Client: The target is a Streptomyces restriction endonuclease: MKQSRPVRCPACRREHSYVPPEYPCSCGAAVSVPVRWDRDPAPVRHRSWAASWAELDCPSCGRAGQWPQPEFDCPCGVTVRLSAGRPEPGAVRDGERERAPFTPLTIRTGYDAVACAAQFLRWLGFREVRTAVPRPESGVDLHGQGVVGLVDTTTEPTGSREIETLWMHGLLEAARGVAFSLAGYDRPARGRADALRLPLFVLDLTGAPQPVNDPADTLLQDGGGPRHQEPGPAAGT

The starting minibinder is: NEIEEVIEKFKRFAAELRSFPRVGLDEGIIEEAREEIKEVKELLKQSPSKFSKEDWDDLVDAVFELVSALEYLEFLLRKKQ

Modelled complex:
């Protein structure tokens, strides 16, 4: 019954054979956590208690339970996590949403960049996305259901302070920050955005946003709609 | 210094949340922590140039620790429901 499947480590690109482990349910059945093979494997960057468990019903008795996330250790030192979950019949694969290709706007002005970023967030599935024009003193250019956006149209790489400010505004509005930049991001900004799990995009001259960090890749895969919330960083227990 | 006081308050509160007993955990402490985080709103109204890099970095770190502690307690509370 155990069936292996190849998985490539995202850090070192080494290929592994993954065999899903089985766990006993109180009903006596063996439970294996189903893997979303339509999702890319990801490194475990921050281990927390909440993030270590997948919530699934036992397929035999239907009882809700918590099971270890599907993970393996790569010899390169990285723990690789696969996405847990069971697709519904007829469901669209996660990360391959059934949406038209994004149609970018040609960017001639800063307003074009903001409009393009807003259209991109709507294309991802965020609702009620509005532009704040003219740019408010807060520096938050976009607001939507569960999202706030920064669109840096200057010729300088976006710095960490802009990222941190966006993140704090997100906290105040119970929303996720998403950043867009014409000139890209300096190294401290990239490091901070990764730590804060804040998606970073670069707008090219055609206006097609390109992801430049793992949170942005994940956002493209998951889309902007409601999904399982990832637990926050560990508080320590 | 207003920002220094906020930083110290957040550090103390984060430590308090990290040691908060699971017995008696309810929405009250979660709401209190979220109200405290809203003090950042008043700081964000000020010009970004009013804060030194050191003070700003300390604020970011303090907020991150507080949010991290809060999110873990929220997870524990939801699991009880």
């Amino acid at each position: 019954m155990k069936q292996s499947r190849p998985v490539r480590c995202p850090a070192c690109r080494r290929e592994h054979s993954y065999v899903p482990p089985e766990y006993p349910c109180s009903c006596g059945a063996a439970v294996s956590v189903p893997v979303r093979w339509d999702r890319d494997p990801a490194p475990v960057r921050h281990r927390s208690w909440a993030a270590s468990w997948a919530e699934l019903d036992c397929p035999s008795c239907g009882r809700a339970g918590q099971w270890p996330q599907p993970e393996f250790d790569c010899p390169c030192g990285v723990t690789v996590r696969l996405s847990a979950g069971r697709p519904e019949p007829g469901a669209v694969r996660d990360g391959e949403r059934e949406r038209a290709p994004f149609t970018p706007l040609t960017i001639r002005t800063g307003y074009d960049a903001v409009a393009c970023a807003a259209q991109f967030l709507r294309w991802l599935g965020f609702r009620e996305v509005r532009t704040a024009v003219p740019r408010p003193e807060s520096g938050v250019d976009l607001h939507g259901q569960g999202v706030v956006g920064l669109v840096d149209t200057t010729t300088e790489p976006t710095g960490s302070r802009e990222i941190e400010t966006l993140w704090m505004h997100g906290l105040l509005e119970a929303a996720r920050g998403v950043a867009f930049s014409l000139a890209g991001y300096d190294r401290p900004a990239r490091g901070r955005a990764d730590a804060l799990r804040l998606p970073l995009f670069v707008l090219d001259l055609t206006g097609a946003p390109q992801p430049v960090n793992d949170p942005a890749d994940t956002l493209l895969q998951d889309g902007g709609g409601p999904r399982h919330q990832e637990p926050g960083p560990a508080a320590g227990t | 210094n207003e920002i220094e006081e906020v930083i110290e308050k957040f550090k103390r509160f984060a430590a308090e949340l990290r040691s908060f007993p699971r017995v008696g955990l309810d929405e009250g402490i979660i709401e209190e922590a979220r109200e405290e985080i809203k003090e950042v709103k008043e700081l964000l109204k000020q010009s970004p140039s009013k804060f030194s890099k050191e003070d700003w970095d300390d604020l970011v770190d303090a907020v991150f620790e507080l949010v991290s502690a809060l999110e873990y307690l929220e997870f524990l509370l939801r699991k009880k429901q």

Consultant: All structures and binding effects here are predictions, not measurements, and may be mistaken.

Client: What do Arg22His, Lys53Trp and Trp56Leu do to the binder?

Consultant: They bring a large predicted loss. In helix 3, Trp56 lies against target Arg161, Glu164, Thr165 and Met168 and hydrogen-bonds to Glu164. Leucine keeps only the Glu164 packing, and the binder shifts. Trp53 now rests on Arg161, apparently without compensating, while position 22 makes no lasting contact.

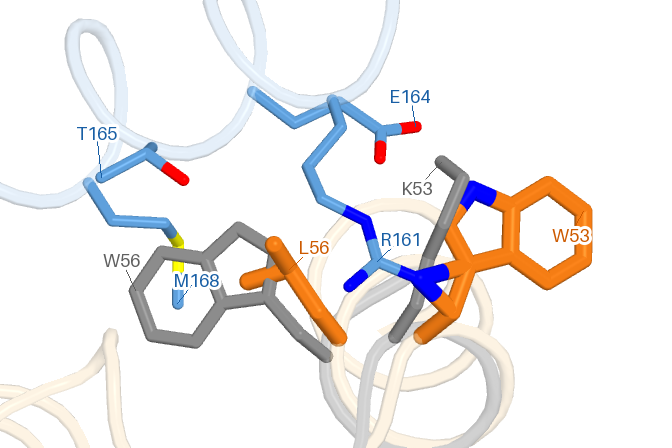
Trp56Leu and Lys53Trp near target Arg161, Glu164 and Met168, with old side chains gray, new ones orange and target residues blue. Only one of the repeated predictions is pictured each time, with dashes for its possible hydrogen bonds; some don't hold up in repeat predictions, and the text doesn't count them.

Client: What about Ser49Ile, Val67Glu and Ser68Val?

Consultant: This variant scores far below the parent sequence, with no reliable placement. Val67 sits against target Leu171, where a charge is probably unwelcome. The serines had little contact to lose.

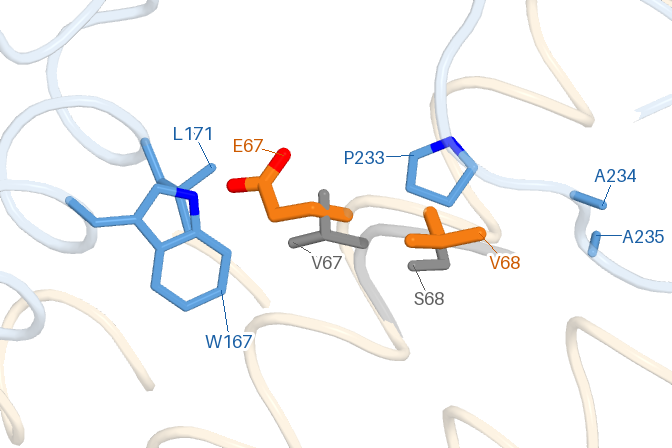
Val67Glu and Ser68Val near target Trp167 and Leu171.

Client: And Ile37Tyr, Phe51Gly and Ala69Leu?

Consultant: Binding is much less likely, by the model, and no clear pose emerges. Phe51's backbone hydrogen-bonds to target Arg161, and glycine may loosen that loop. Ile37 only grazes target Leu172 and Ala69 makes no steady contact, though bulkier replacements could also interfere.

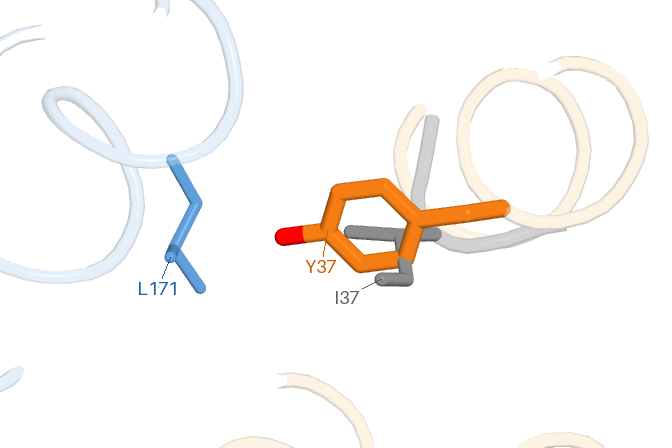
Ile37Tyr beside target Leu171.

Client: How do Arg18Ser, Ile37Val and Asp61Glu fare?

Consultant: They score far lower, leaving the placement uncertain. Asp61 forms a salt bridge with target Arg192, while the other two merely brush the target. Glutamate keeps the charge, so its extra length may matter, but the contacts offer no clear explanation.

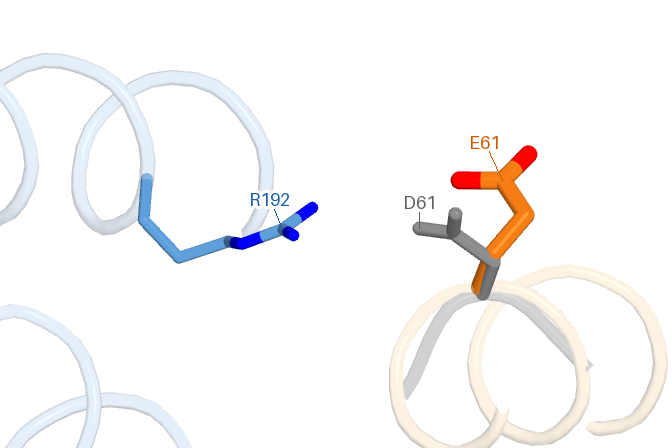
Asp61Glu beside target Arg192.

Client: What happens with Pro48Gly, Val60Tyr and Phe75Leu?

Consultant: The variant is predicted to bind much worse. Val60 fits against target Glu164 and Met168, whereas tyrosine leaves Met168 for Trp167 and Arg192. The binder shifts, both loop hydrogen bonds to target Arg161 disappear, and Leu44 loses target Met168 and His169. Added bulk or a looser loop could be responsible; position 75 stays out of contact.

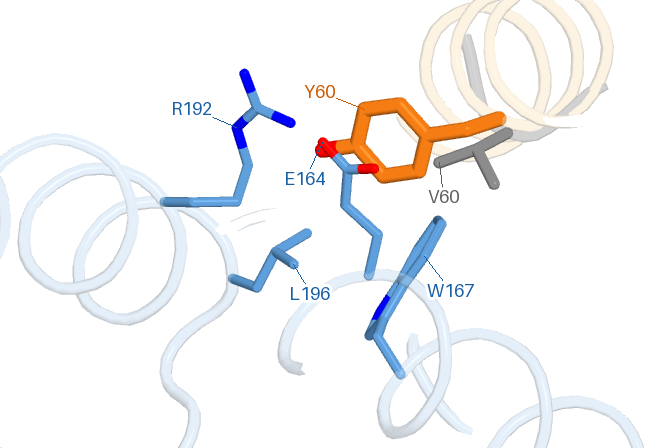
Val60Tyr among target Glu164, Trp167, Arg192 and Leu196.

Client: And Arg22Leu, Lys41Tyr and Glu71Phe?

Consultant: A large predicted loss, with no dependable pose. Of these, only Lys41 in helix 2 has a steady partner, target Leu172. A rigid ring may fit there less easily than lysine's flexible chain.

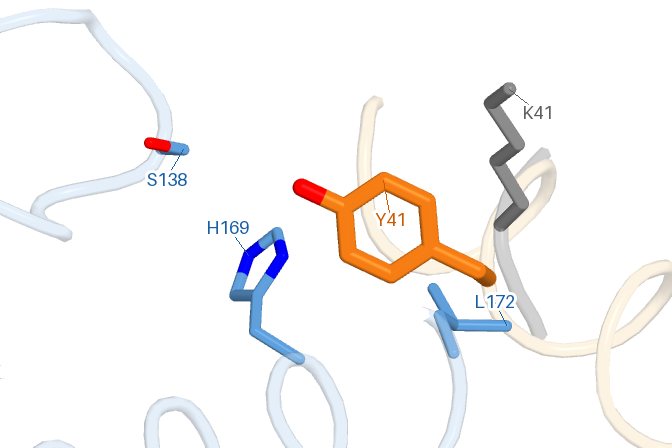
Lys41Tyr near target His169 and Leu172.

Client: What about Val40Ile, Phe51Tyr and Arg78Ala?

Consultant: This variant scores above the parent sequence and replaces it. In helix 2, Ile40 keeps valine's contact with target Met168 and also reaches Leu172. Tyr51 retains the backbone bond to target Arg161, position 78 remains off the interface, and binder Val60 picks up target Arg192. Fuller hydrophobic packing from isoleucine's extra carbon is a plausible cause, though no substitution is isolated.

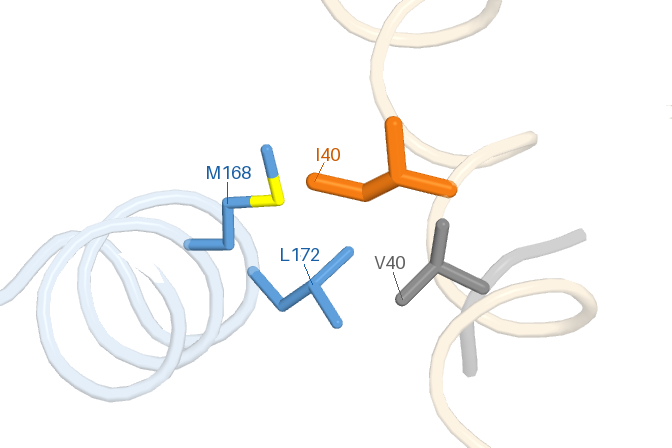
Val40Ile beside target Met168 and Leu172.

Client: On that parent sequence, what do Ser19Gly, Pro48Ser and Tyr72Asn do?

Consultant: Predicted binding is about the same, so they are not kept. Ser48 preserves the bond to target Arg161, which uses the backbone and so need not require proline. Positions 19 and 72 have no steady partners, and binder Lys38 gains contact with target Leu172.

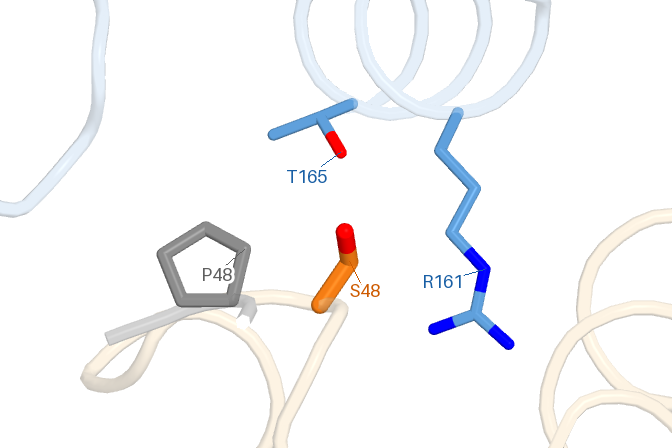
Pro48Ser near target Arg161 and Thr165.

Client: And Pro48Ser with Asp61Glu and Val63Leu?

Consultant: That scores far below the parent sequence and cannot be placed reliably. Val63 touches target Trp167 and Met168, and Asp61 pairs with target Arg192. Since Pro48Ser was just tolerated, suspicion falls on the others, especially Asp61Glu, now present in two large losses.

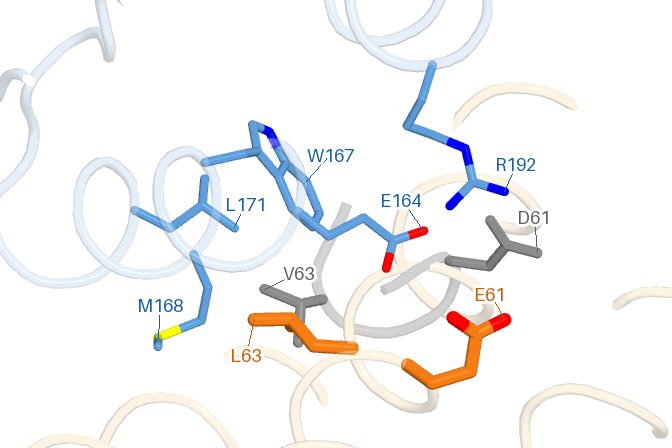
Val63Leu and Asp61Glu near target Trp167, Met168 and Arg192.

Client: How about Pro48Leu, Tyr51His and Phe64Tyr?

Consultant: The variant is much less likely to bind, by the model. Leu48 trades the backbone bond to target Arg161 for packing against Met168 and His169. In the shifted pose, binder Ile40 loses both its partners, although His51 bonds to target Arg161 and Tyr64 still meets target Trp167 and Leu196. The greasier loop may pull the binder out of register.

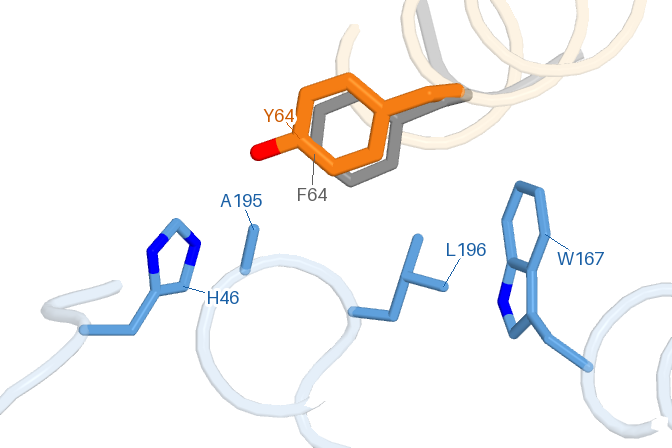
Phe64Tyr near target Trp167, Ala195 and Leu196.

Client: What of Pro48Ser, Asp57Asn and Phe75Tyr?

Consultant: They score level with the parent sequence, which stays. Ser48 keeps proline's contacts with target Arg161, and Tyr75 finds no partner. Asn57 removes a negative charge near target Glu164 without evident benefit, suggesting that this repulsion costs little.

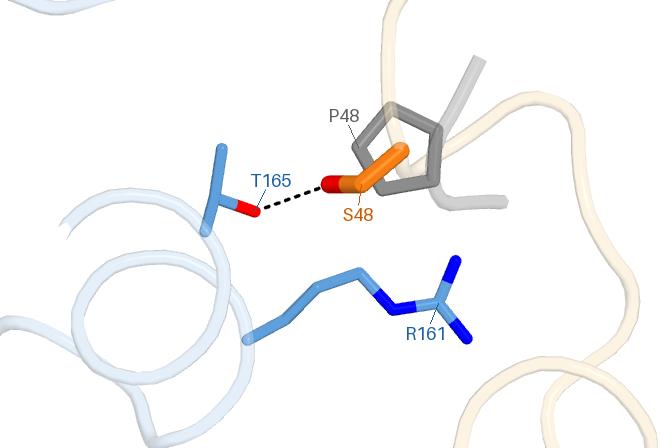
Pro48Ser beside target Arg161 and Thr165.

Client: And Val63Leu, Phe64Asn and Phe75Tyr?

Consultant: A predicted gain, making this the new parent sequence. Leu63 holds target Trp167 and Met168 and extends to Leu171. Asn64 still meets target Trp167 and Leu196, while Tyr75 stays clear. The binder shifts, giving Asp57 a salt bridge to target Arg192, as Trp56 stops packing against target Glu164 and Val60 leaves target Met168. Leucine's reach and the new bridge may both help. This also points further toward Asp61Glu in the earlier loss involving Val63Leu.

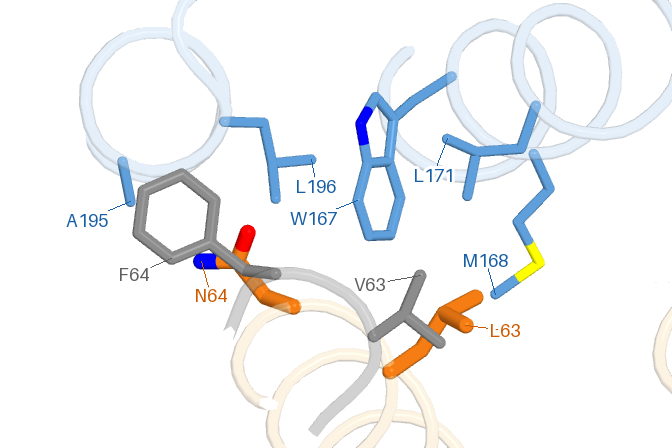
Val63Leu and Phe64Asn near target Trp167, Met168, Leu171 and Leu196.

Client: From there, what do Ile40Ser, Asp61Leu and Glu71Leu do?

Consultant: Predicted binding is far worse, with no trustworthy pose. In the parent sequence, Ile40 covers target Met168 and Leu172, while Asp61 and Glu71 pair with target Arg192 and Arg197. Serine offers little hydrophobic surface and leucines cannot form salt bridges, so all three could contribute.

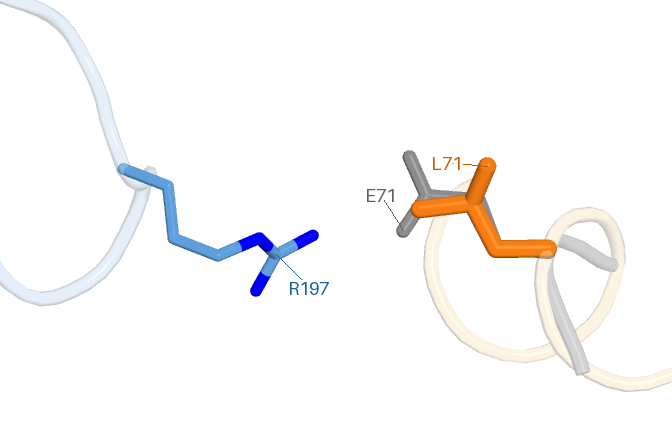
Glu71Leu beside target Arg197.

Client: What about Leu44Trp, Trp56Lys and Lys79Gln?

Consultant: They score far lower, and the placement is unresolved. Tryptophan may crowd Leu44's spot against target Met168 and His169. Lysine at 56 gives up a broad ring and could bring positive charge near target Arg161. Lys79 has no steady contact to lose.

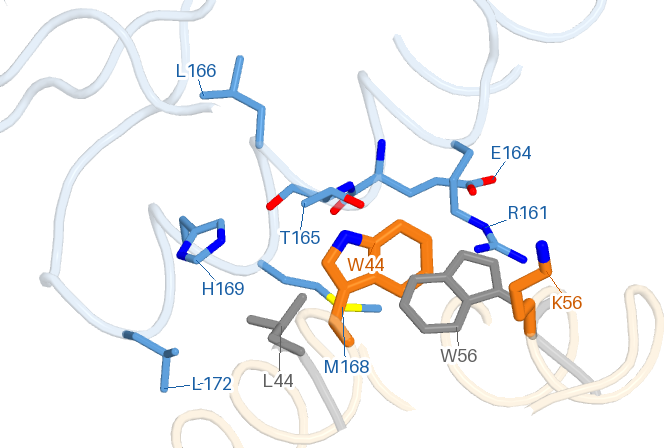
Leu44Trp and Trp56Lys near target Arg161, Glu164, Met168 and His169.

Client: And Trp56Gln, Asp57Trp and Val60Gln?

Consultant: The model makes binding far less likely and gives no convincing arrangement. The variant gives up Trp56's ring against target Arg161 and Met168, Asp57's charge at target Arg192, and the compact Val60 against target Glu164 and Arg192. Any of these could matter.

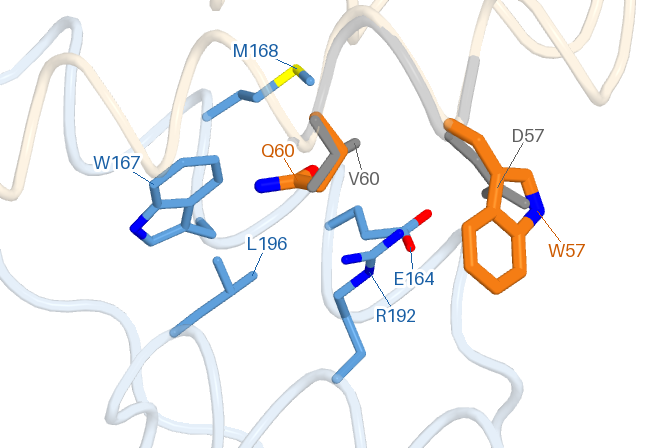
Val60Gln and Asp57Trp near target Glu164, Trp167 and Arg192.

Client: How do Trp56Tyr, Asp61Arg and Ser68Asp fare?

Consultant: They bring a large predicted loss, without a settled pose. Arg61 would face target Arg192 with a like charge, and tyrosine may not reproduce tryptophan's hydrogen bond to target Glu164. Ser68 only skims target Arg197.

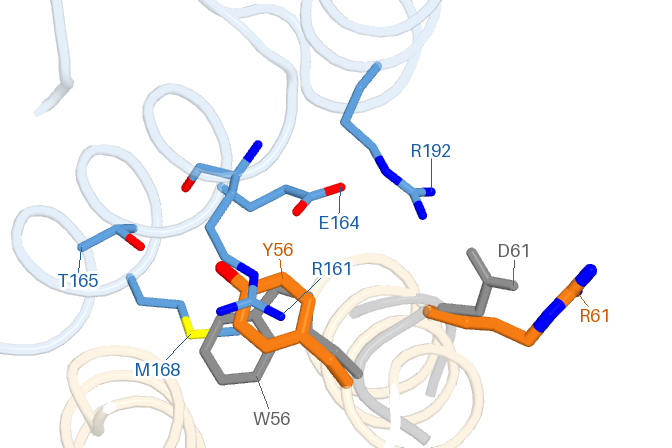
Trp56Tyr and Asp61Arg near target Arg161, Glu164 and Arg192.

Client: What happens with Ile37Leu, Tyr51His and Glu71Val?

Consultant: The variant scores far below the parent sequence and has no reliable placement. Valine cannot keep Glu71's salt bridge to target Arg197. Ile37 lightly touches target Leu171 and Leu172, as Tyr51 does Arg161, but both positions changed in earlier losses too, so the bridge may not be the whole explanation.

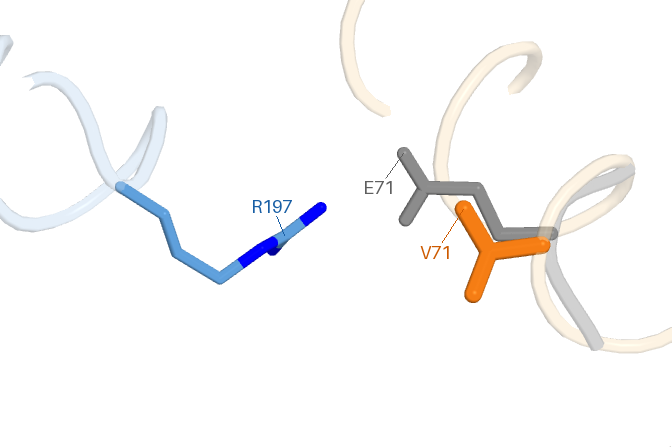
Glu71Val beside target Arg197.

Client: Which design comes out best overall?

Consultant: The one carrying Val40Ile, Phe51Tyr, Val63Leu, Phe64Asn, Phe75Tyr and Arg78Ala. It is predicted to bind far better than the start, with a confidently modelled interface: NEIEEVIEKFKRFAAELRSFPRVGLDEGIIEEAREEIKEIKELLKQSPSKYSKEDWDDLVDALNELVSALEYLEYLLAKKQ

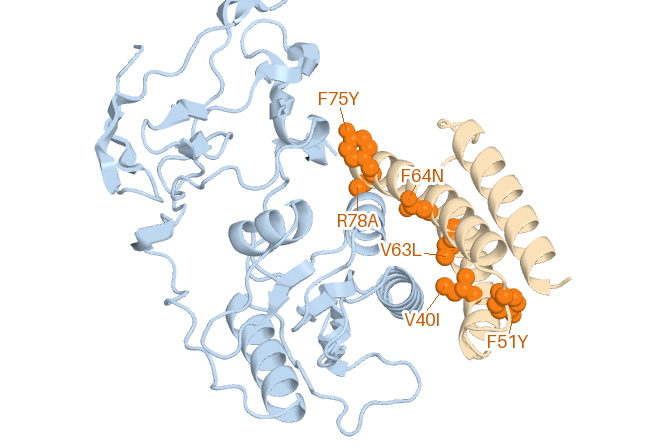
The final complex, with the target pale blue, the binder pale orange and side chains that differ from the start as orange spheres.

Client: So what does this target want from a binder?

Consultant: The predictions favor aliphatic side chains covering the target's helical patch of Trp167, Met168, Leu171 and Leu172. Binder Ile40, Leu44, Leu59, Leu63 and Val67 supply them, and each gain includes a one-carbon enlargement there. The predictions also favor tryptophan at 56 for packing and a hydrogen bond to target Glu164, a compact valine at 60, and proline or serine at 48 with its backbone bonded to target Arg161. Position 64 need not be aromatic. Binder Asp57 and Asp61 pair with target Arg192, and Glu71 with target Arg197.

They disfavor replacing Trp56, Asp61 or Glu71, putting large rings at 41, 44 or 60, making 40 or 67 polar, and placing glycine at loop positions 48 or 51. Because the substitutions come in groups, each of these preferences remains an inference.